Side-chain replacements in a minibinder against a Pseudomonas Sel1 repeat family protein

The target, a Sel1 repeat family protein from Pseudomonas: MSLYTQSQFGPAASALQPYADKGDYRAQLILGMAYLQKDFKDDAKSVHYFKLAADQGDVDAMYFLGRAYLDGKGVPQNTTIGESYLTKASEAGSIAALRELGNRHADFYRESNSSVEALKAIQYYEKAFLLGEGSAALMISSTYGSGSISDKYSAAVWNAVFQLTKTSQKTTDAFQLLPVAQRDKAMMDSYALYSKYSSLKPAKSFLDKVRKYRKPAE

The starting binder, 69 residues long: MKYNFKNFYFPGLTEEEAEEMYERLAKLTKGFSAEQILELTFEKELTANERLILFLILQEKARKEKENK

The site has three parts. Binder helices 2 and 3 cover a mostly nonpolar surface around target A12, L16, Y19, I30 and M33. The binder's N-terminal loop runs along target L36 to K38 and reaches Y63 and F64, while binder L25, F32 and L40 lie against the target's C-terminal stretch, F206 to R214.

All structures and binding outcomes here are computed, and none comes from an assay. Replacements are always in the binder, and each variant is compared with the parent, meaning the best design so far.

1. Y9L+F42Y+E43M. Binder Y9 touches target L36 and F64 and hydrogen bonds to Q37 and Y63. Binder F42 sits among target L16, Y19, R26 and A27, and E43 pairs with target K209. Given these replacements, predicted binding drops. No reliable bound structure emerges, so the missing Y9 hydroxyl, the extra hydroxyl at 42 and the lost charge are all just candidate causes.

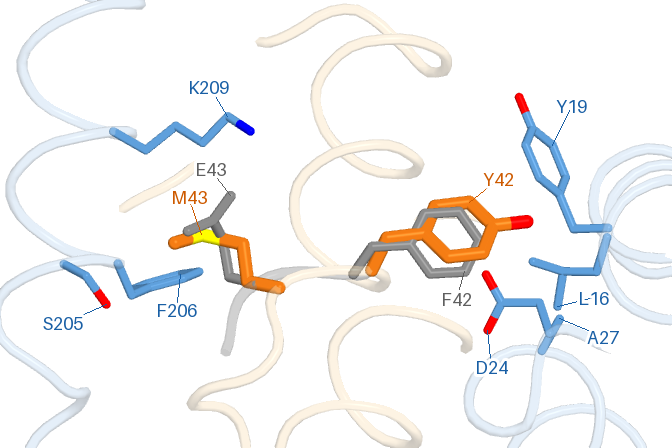
F42Y and E43M, with old side chains in gray, new ones in orange, and target residues including L16, Y19, F206 and K209 in blue. Dashes in these pictures mark polar contacts in a single prediction; some don't hold up in repeat predictions, and the text doesn't count them.

2. E39N+E43Q. Binder E39 hydrogen bonds to target Y213, and E43 forms a salt bridge with target K209. Once both become amides, the modelled interaction persists about unaltered, and the parent stays. N39 has no stable partner, but Q43 now hydrogen bonds to target Y213, and the binder's E45 backbone bonds to target K209. These trades probably make the two charges dispensable.

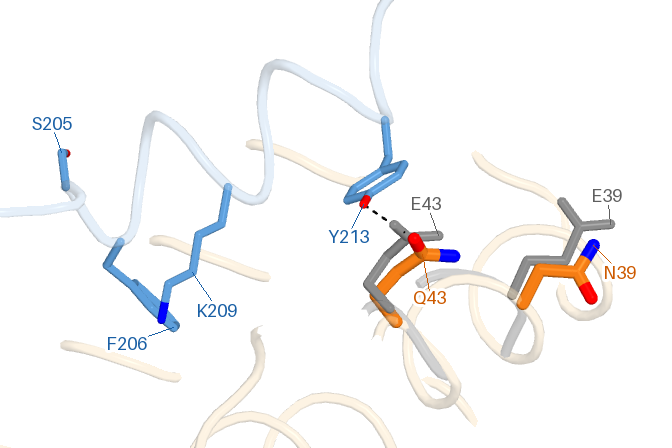
E39N and E43Q beside target S205, F206, K209 and Y213.

3. R51W+F55M. Both sit on helix 3, where R51 lies against target R26 and I30, and F55 against target A12, A13, L16, I30 and A34. So here's the deal with this variant: it is predicted to bind far worse. The binder cannot be placed with confidence. A bulky indole may not fit at 51, or methionine may fill the phenyl ring's space poorly.

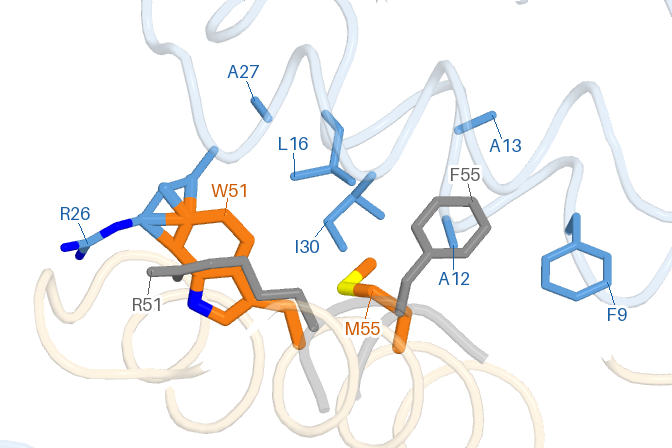
R51W and F55M with target A12, L16, R26 and I30.

4. Y3H+F42D+F55W. Binder Y3 has no lasting contact, while F42 and F55 both border target L16 on the central surface. By the model's reckoning, this is a weaker binder than the parent. There is no trustworthy structure to read, but a carboxylate beside nonpolar groups and a larger ring against the target's alanines are both plausible costs.

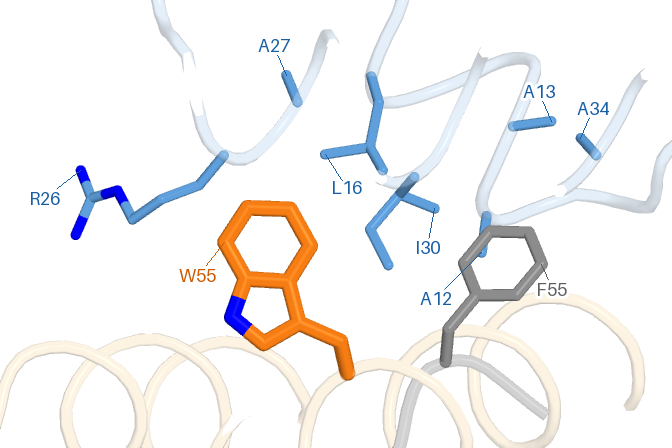
F55W among target A12, A13, L16, I30 and A34.

5. F8Y+L52M. Binder F8, in the N-terminal loop, rests on target Q37, and L52 on helix 3 touches target M33. As a result of this pair, predicted affinity increases, and the variant becomes the parent. Y8 keeps its contact and adds a hydrogen bond to target D39, while the longer M52 spans target M33, A34 and Q37. Each extends an existing contact, so either or both could be responsible.

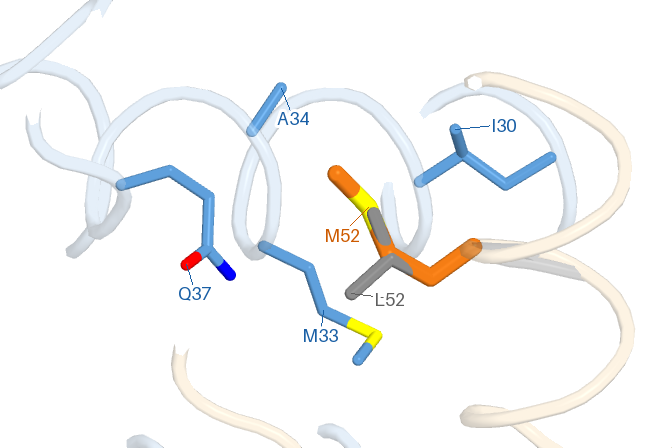
L52M next to target I30, M33, A34 and Q37.

6. A48Q+F55S. On helix 3, A48 sits against target M33 and D60, and F55 occupies its nonpolar pocket, which now includes target F40. With these replacements, computed binding drops sharply. No dependable arrangement is found. Serine would likely leave the pocket largely empty, and glutamine may be too big for the alanine's spot.

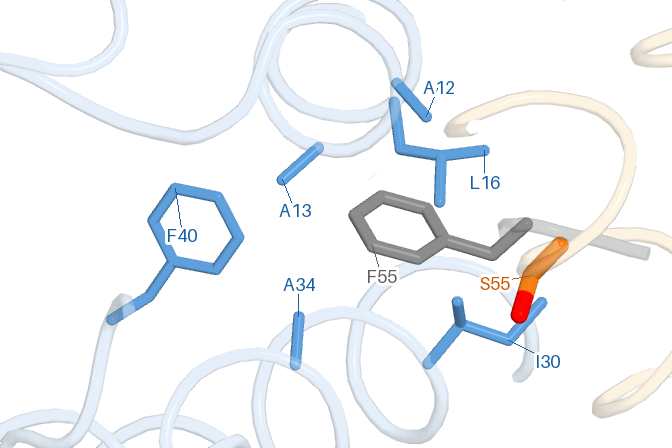
F55S with target A12, L16, I30, A34 and F40.

7. P11D+K44T. Both are loop positions: binder P11 leans on target Y63 and F64, and the K44 backbone bonds to target S205. Once the pair is introduced, the predicted interaction weakens. Yet D11 gains salt bridges to target R67 and R99 and a hydrogen bond to Y63, and T44 adds a bond to target S205. Nearby, binder Y8 and Y9 lose their hydrogen bonds to target D39 and Y63. Proline may hold the loop in a shape worth more than the new charge pairs.

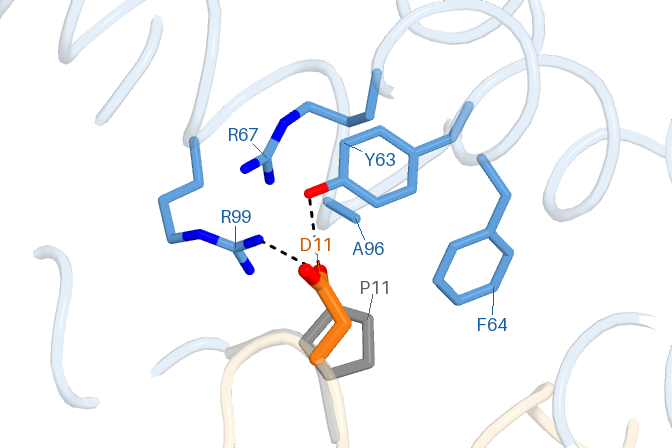
P11D facing target Y63, F64, R67 and R99.

8. Y8K+L38V. Binder Y8 contacts target Q37 and D39, and L38 on helix 2 covers target A15 and L16. Here's the deal with this one: it is expected to bind much worse. Its placement is too uncertain to show contacts. Lysine gives up the aromatic face, and valine is shorter and less suited to a helix than leucine, so either could hurt.

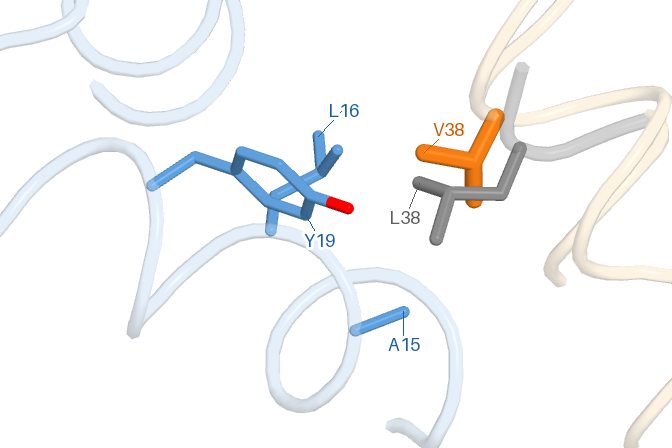
L38V beside target A15, L16 and Y19.

9. F42I+N49I+F55V. Binder F42 and F55 fill the central surface, and N49 on helix 3 only grazes target M33. The model rates this variant a weaker binder than the parent. I42 keeps target Y19, R26 and A27 but misses L16, and I49 finds no steady partner. V55 loses its pocket contacts and touches only target F9, and binder Y8 lets go of target Q37 and D39. An underfilled center is a likely reason.

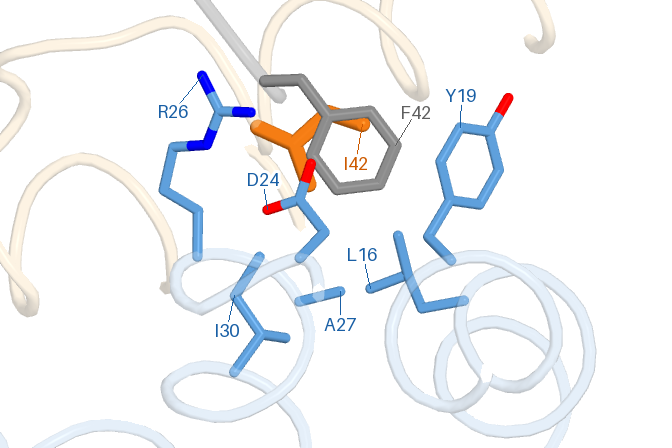
F42I with target L16, Y19, R26 and A27.

10. F42L+K69A. Binder F42, at the end of helix 2, contacts target L16, Y19, R26 and A27, whereas the terminal K69 makes no regular contact. As a result of the two replacements, predicted affinity increases greatly, and this is the new parent. L42 keeps the same neighbors and the backbone hydrogen bond to target R26, and A69 stays unengaged, so the contacts don't explain the gain. Leucine may fit more comfortably, but its effect cannot be separated from that of removing the lysine.

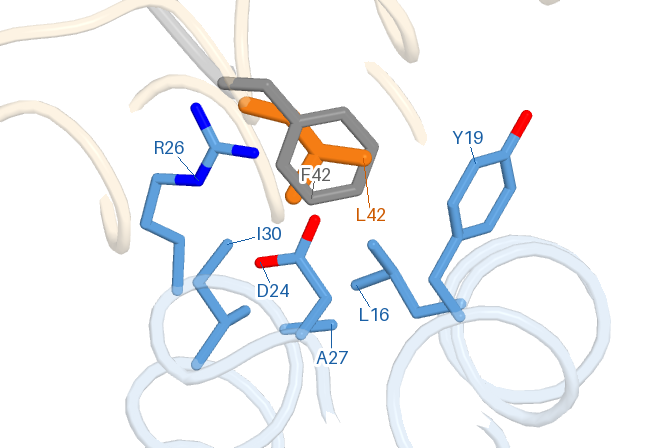
F42L among target L16, Y19, R26 and A27.

11. Y9V+F32Y+L40F. Binder Y9 engages target L36, Q37, Y63 and F64. Loop residue F32 touches target V210, Y213 and R214, and L40 on helix 2 touches target F206, K209, V210 and Y213. Given all three replacements, modelled binding rises, and they are carried forward. Each new residue actually touches less: V9 keeps target L36 and Q37, Y32 moves to target K215, and binder F40 keeps target V210 and Y213. However, binder L28 gains target F206 and L207, and Y8 gains target K38, so the benefit may come from repacking nearby.

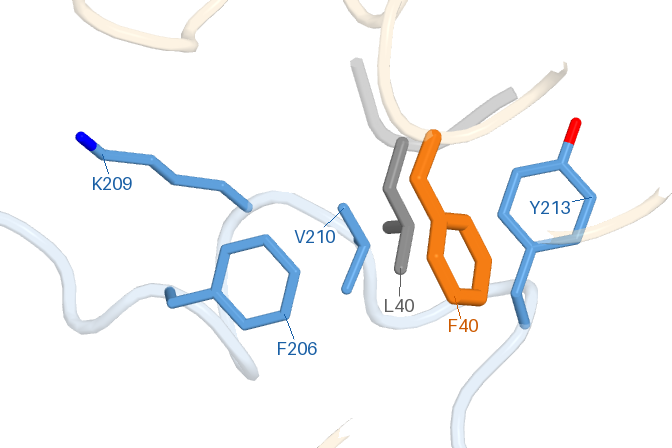
L40F against target F206, K209, V210 and Y213.

12. K6D+F55W. The backbone of binder K6 bonds to target K38, and F55 sits in its central pocket. Once these go in, the computed interaction weakens. D6 loses that bond, and W55 retains target A12, I30, A34 and F40 but not A13 or L16. Binder Y8 also trades target Q37, K38 and D39 for L36 and R67. The indole may seat badly, the rearranged loop may grip less well, or both.

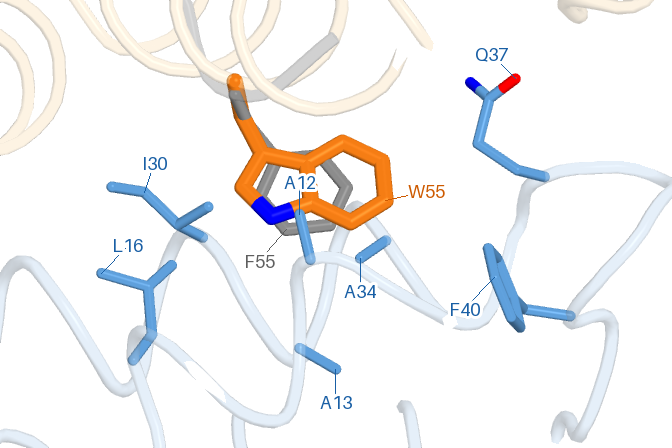
F55W with target A12, A13, L16, I30 and F40.

13. F40Y+F55M. Binder F40 lies on target V210 and Y213, and F55 reaches from target A12 and L16 across to I30 and A34. The deal here is that the variant is predicted to bind worse. The binder shifts on the target, Y40 makes no lasting contact, and L25 leaves target F206. M55 keeps most of the pocket, exchanging target F40 for F9. The added hydroxyl may be unwelcome at 40, or flexible methionine may anchor helix 3 less firmly.

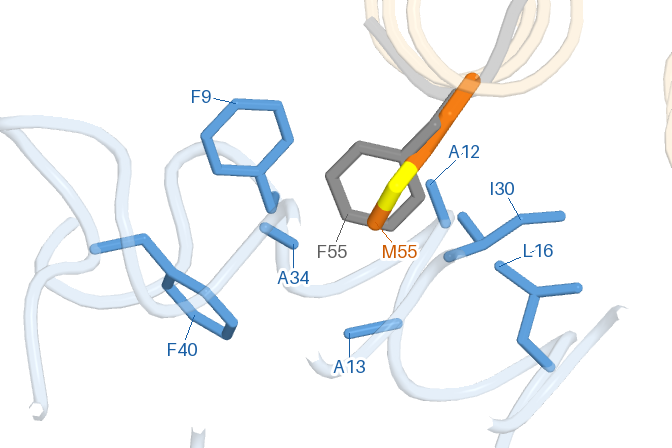
F55M surrounded by target F9, A12, L16, I30 and F40.

14. L42Q+K44W. Binder L42 nestles among target L16, Y19, R26 and A27, and K44 just brushes target R26. By the model's reckoning, this is a far weaker binder than the parent. Q42 retains only target Y19 and the backbone bond to R26. W44 settles on target K209 and Y213, but binder E43 loses a salt bridge to target K212, and binder R51 ends up near the like-charged target R26. Lost nonpolar packing and poorer charge pairing probably both contribute.

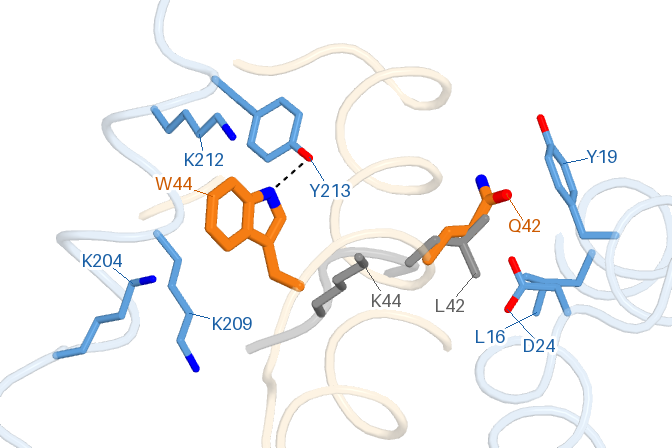
L42Q and K44W with target L16, Y19, K209, K212 and Y213.

15. L25V+Y32D. Binder L25 on helix 1 touches target F206, and Y32 rests on target K215. Following these replacements, predicted affinity roughly holds, and the parent is kept. V25 contacts target F206 and V210, and D32 forms a salt bridge with target R214, while binder L28 and T29 come off target F206. The gains and losses seem to cancel.

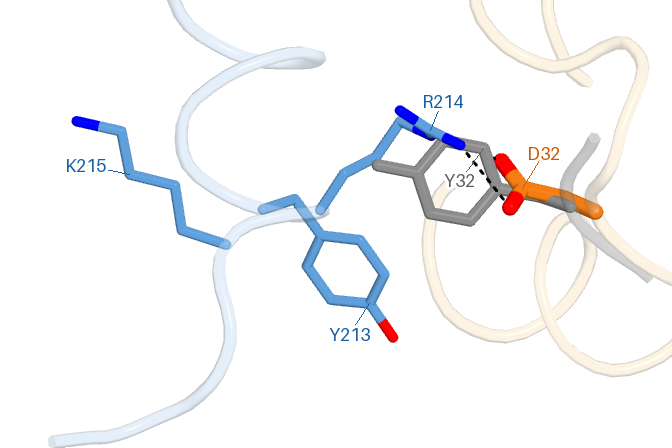
Y32D near target Y213, R214 and K215.

The best design overall is variant 11, which carries F8Y+Y9V+F32Y+L40F+F42L+L52M+K69A. It has a confidently modelled interface and is predicted to bind far better than the start.

Its sequence: MKYNFKNYVFPGLTEEEAEEMYERLAKLTKGYSAEQILEFTLEKELTANERMILFLILQEKARKEKENA

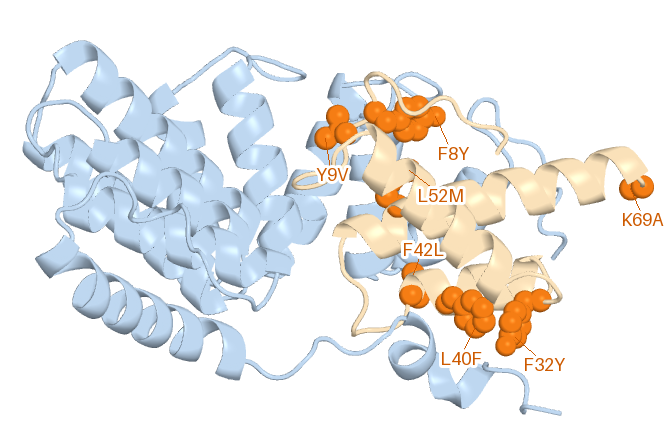
The whole final complex, with the target in pale blue, the binder in pale orange and side chains that differ from the start as orange spheres.

So what does this target want? The predictions favor well-fitted nonpolar side chains around target L16 and I30, with phenylalanine at binder 55 and leucine at 42. Every variant with methionine, tryptophan, serine or valine at 55 fares worse, as does every one with tyrosine, aspartate, isoleucine or glutamine at 42, although each includes other replacements too. Binder L38, A48, R51 and M52 complete this center in the favored design.

In the N-terminal loop, the predictions favor binder Y8 bonded to target D39, backbone bonds to target Q37 and K38, and binder P11 against target Y63 and F64. Position 9 need not be aromatic. Along target F206 to Y213, they favor nonpolar cover from binder 25, 28 and 40, with room for polar alternatives at 32, 39 and 43. They argue against shrinking or enlarging the ring at 55, making 42 polar, and gaining salt bridges at the expense of the loop's existing contacts.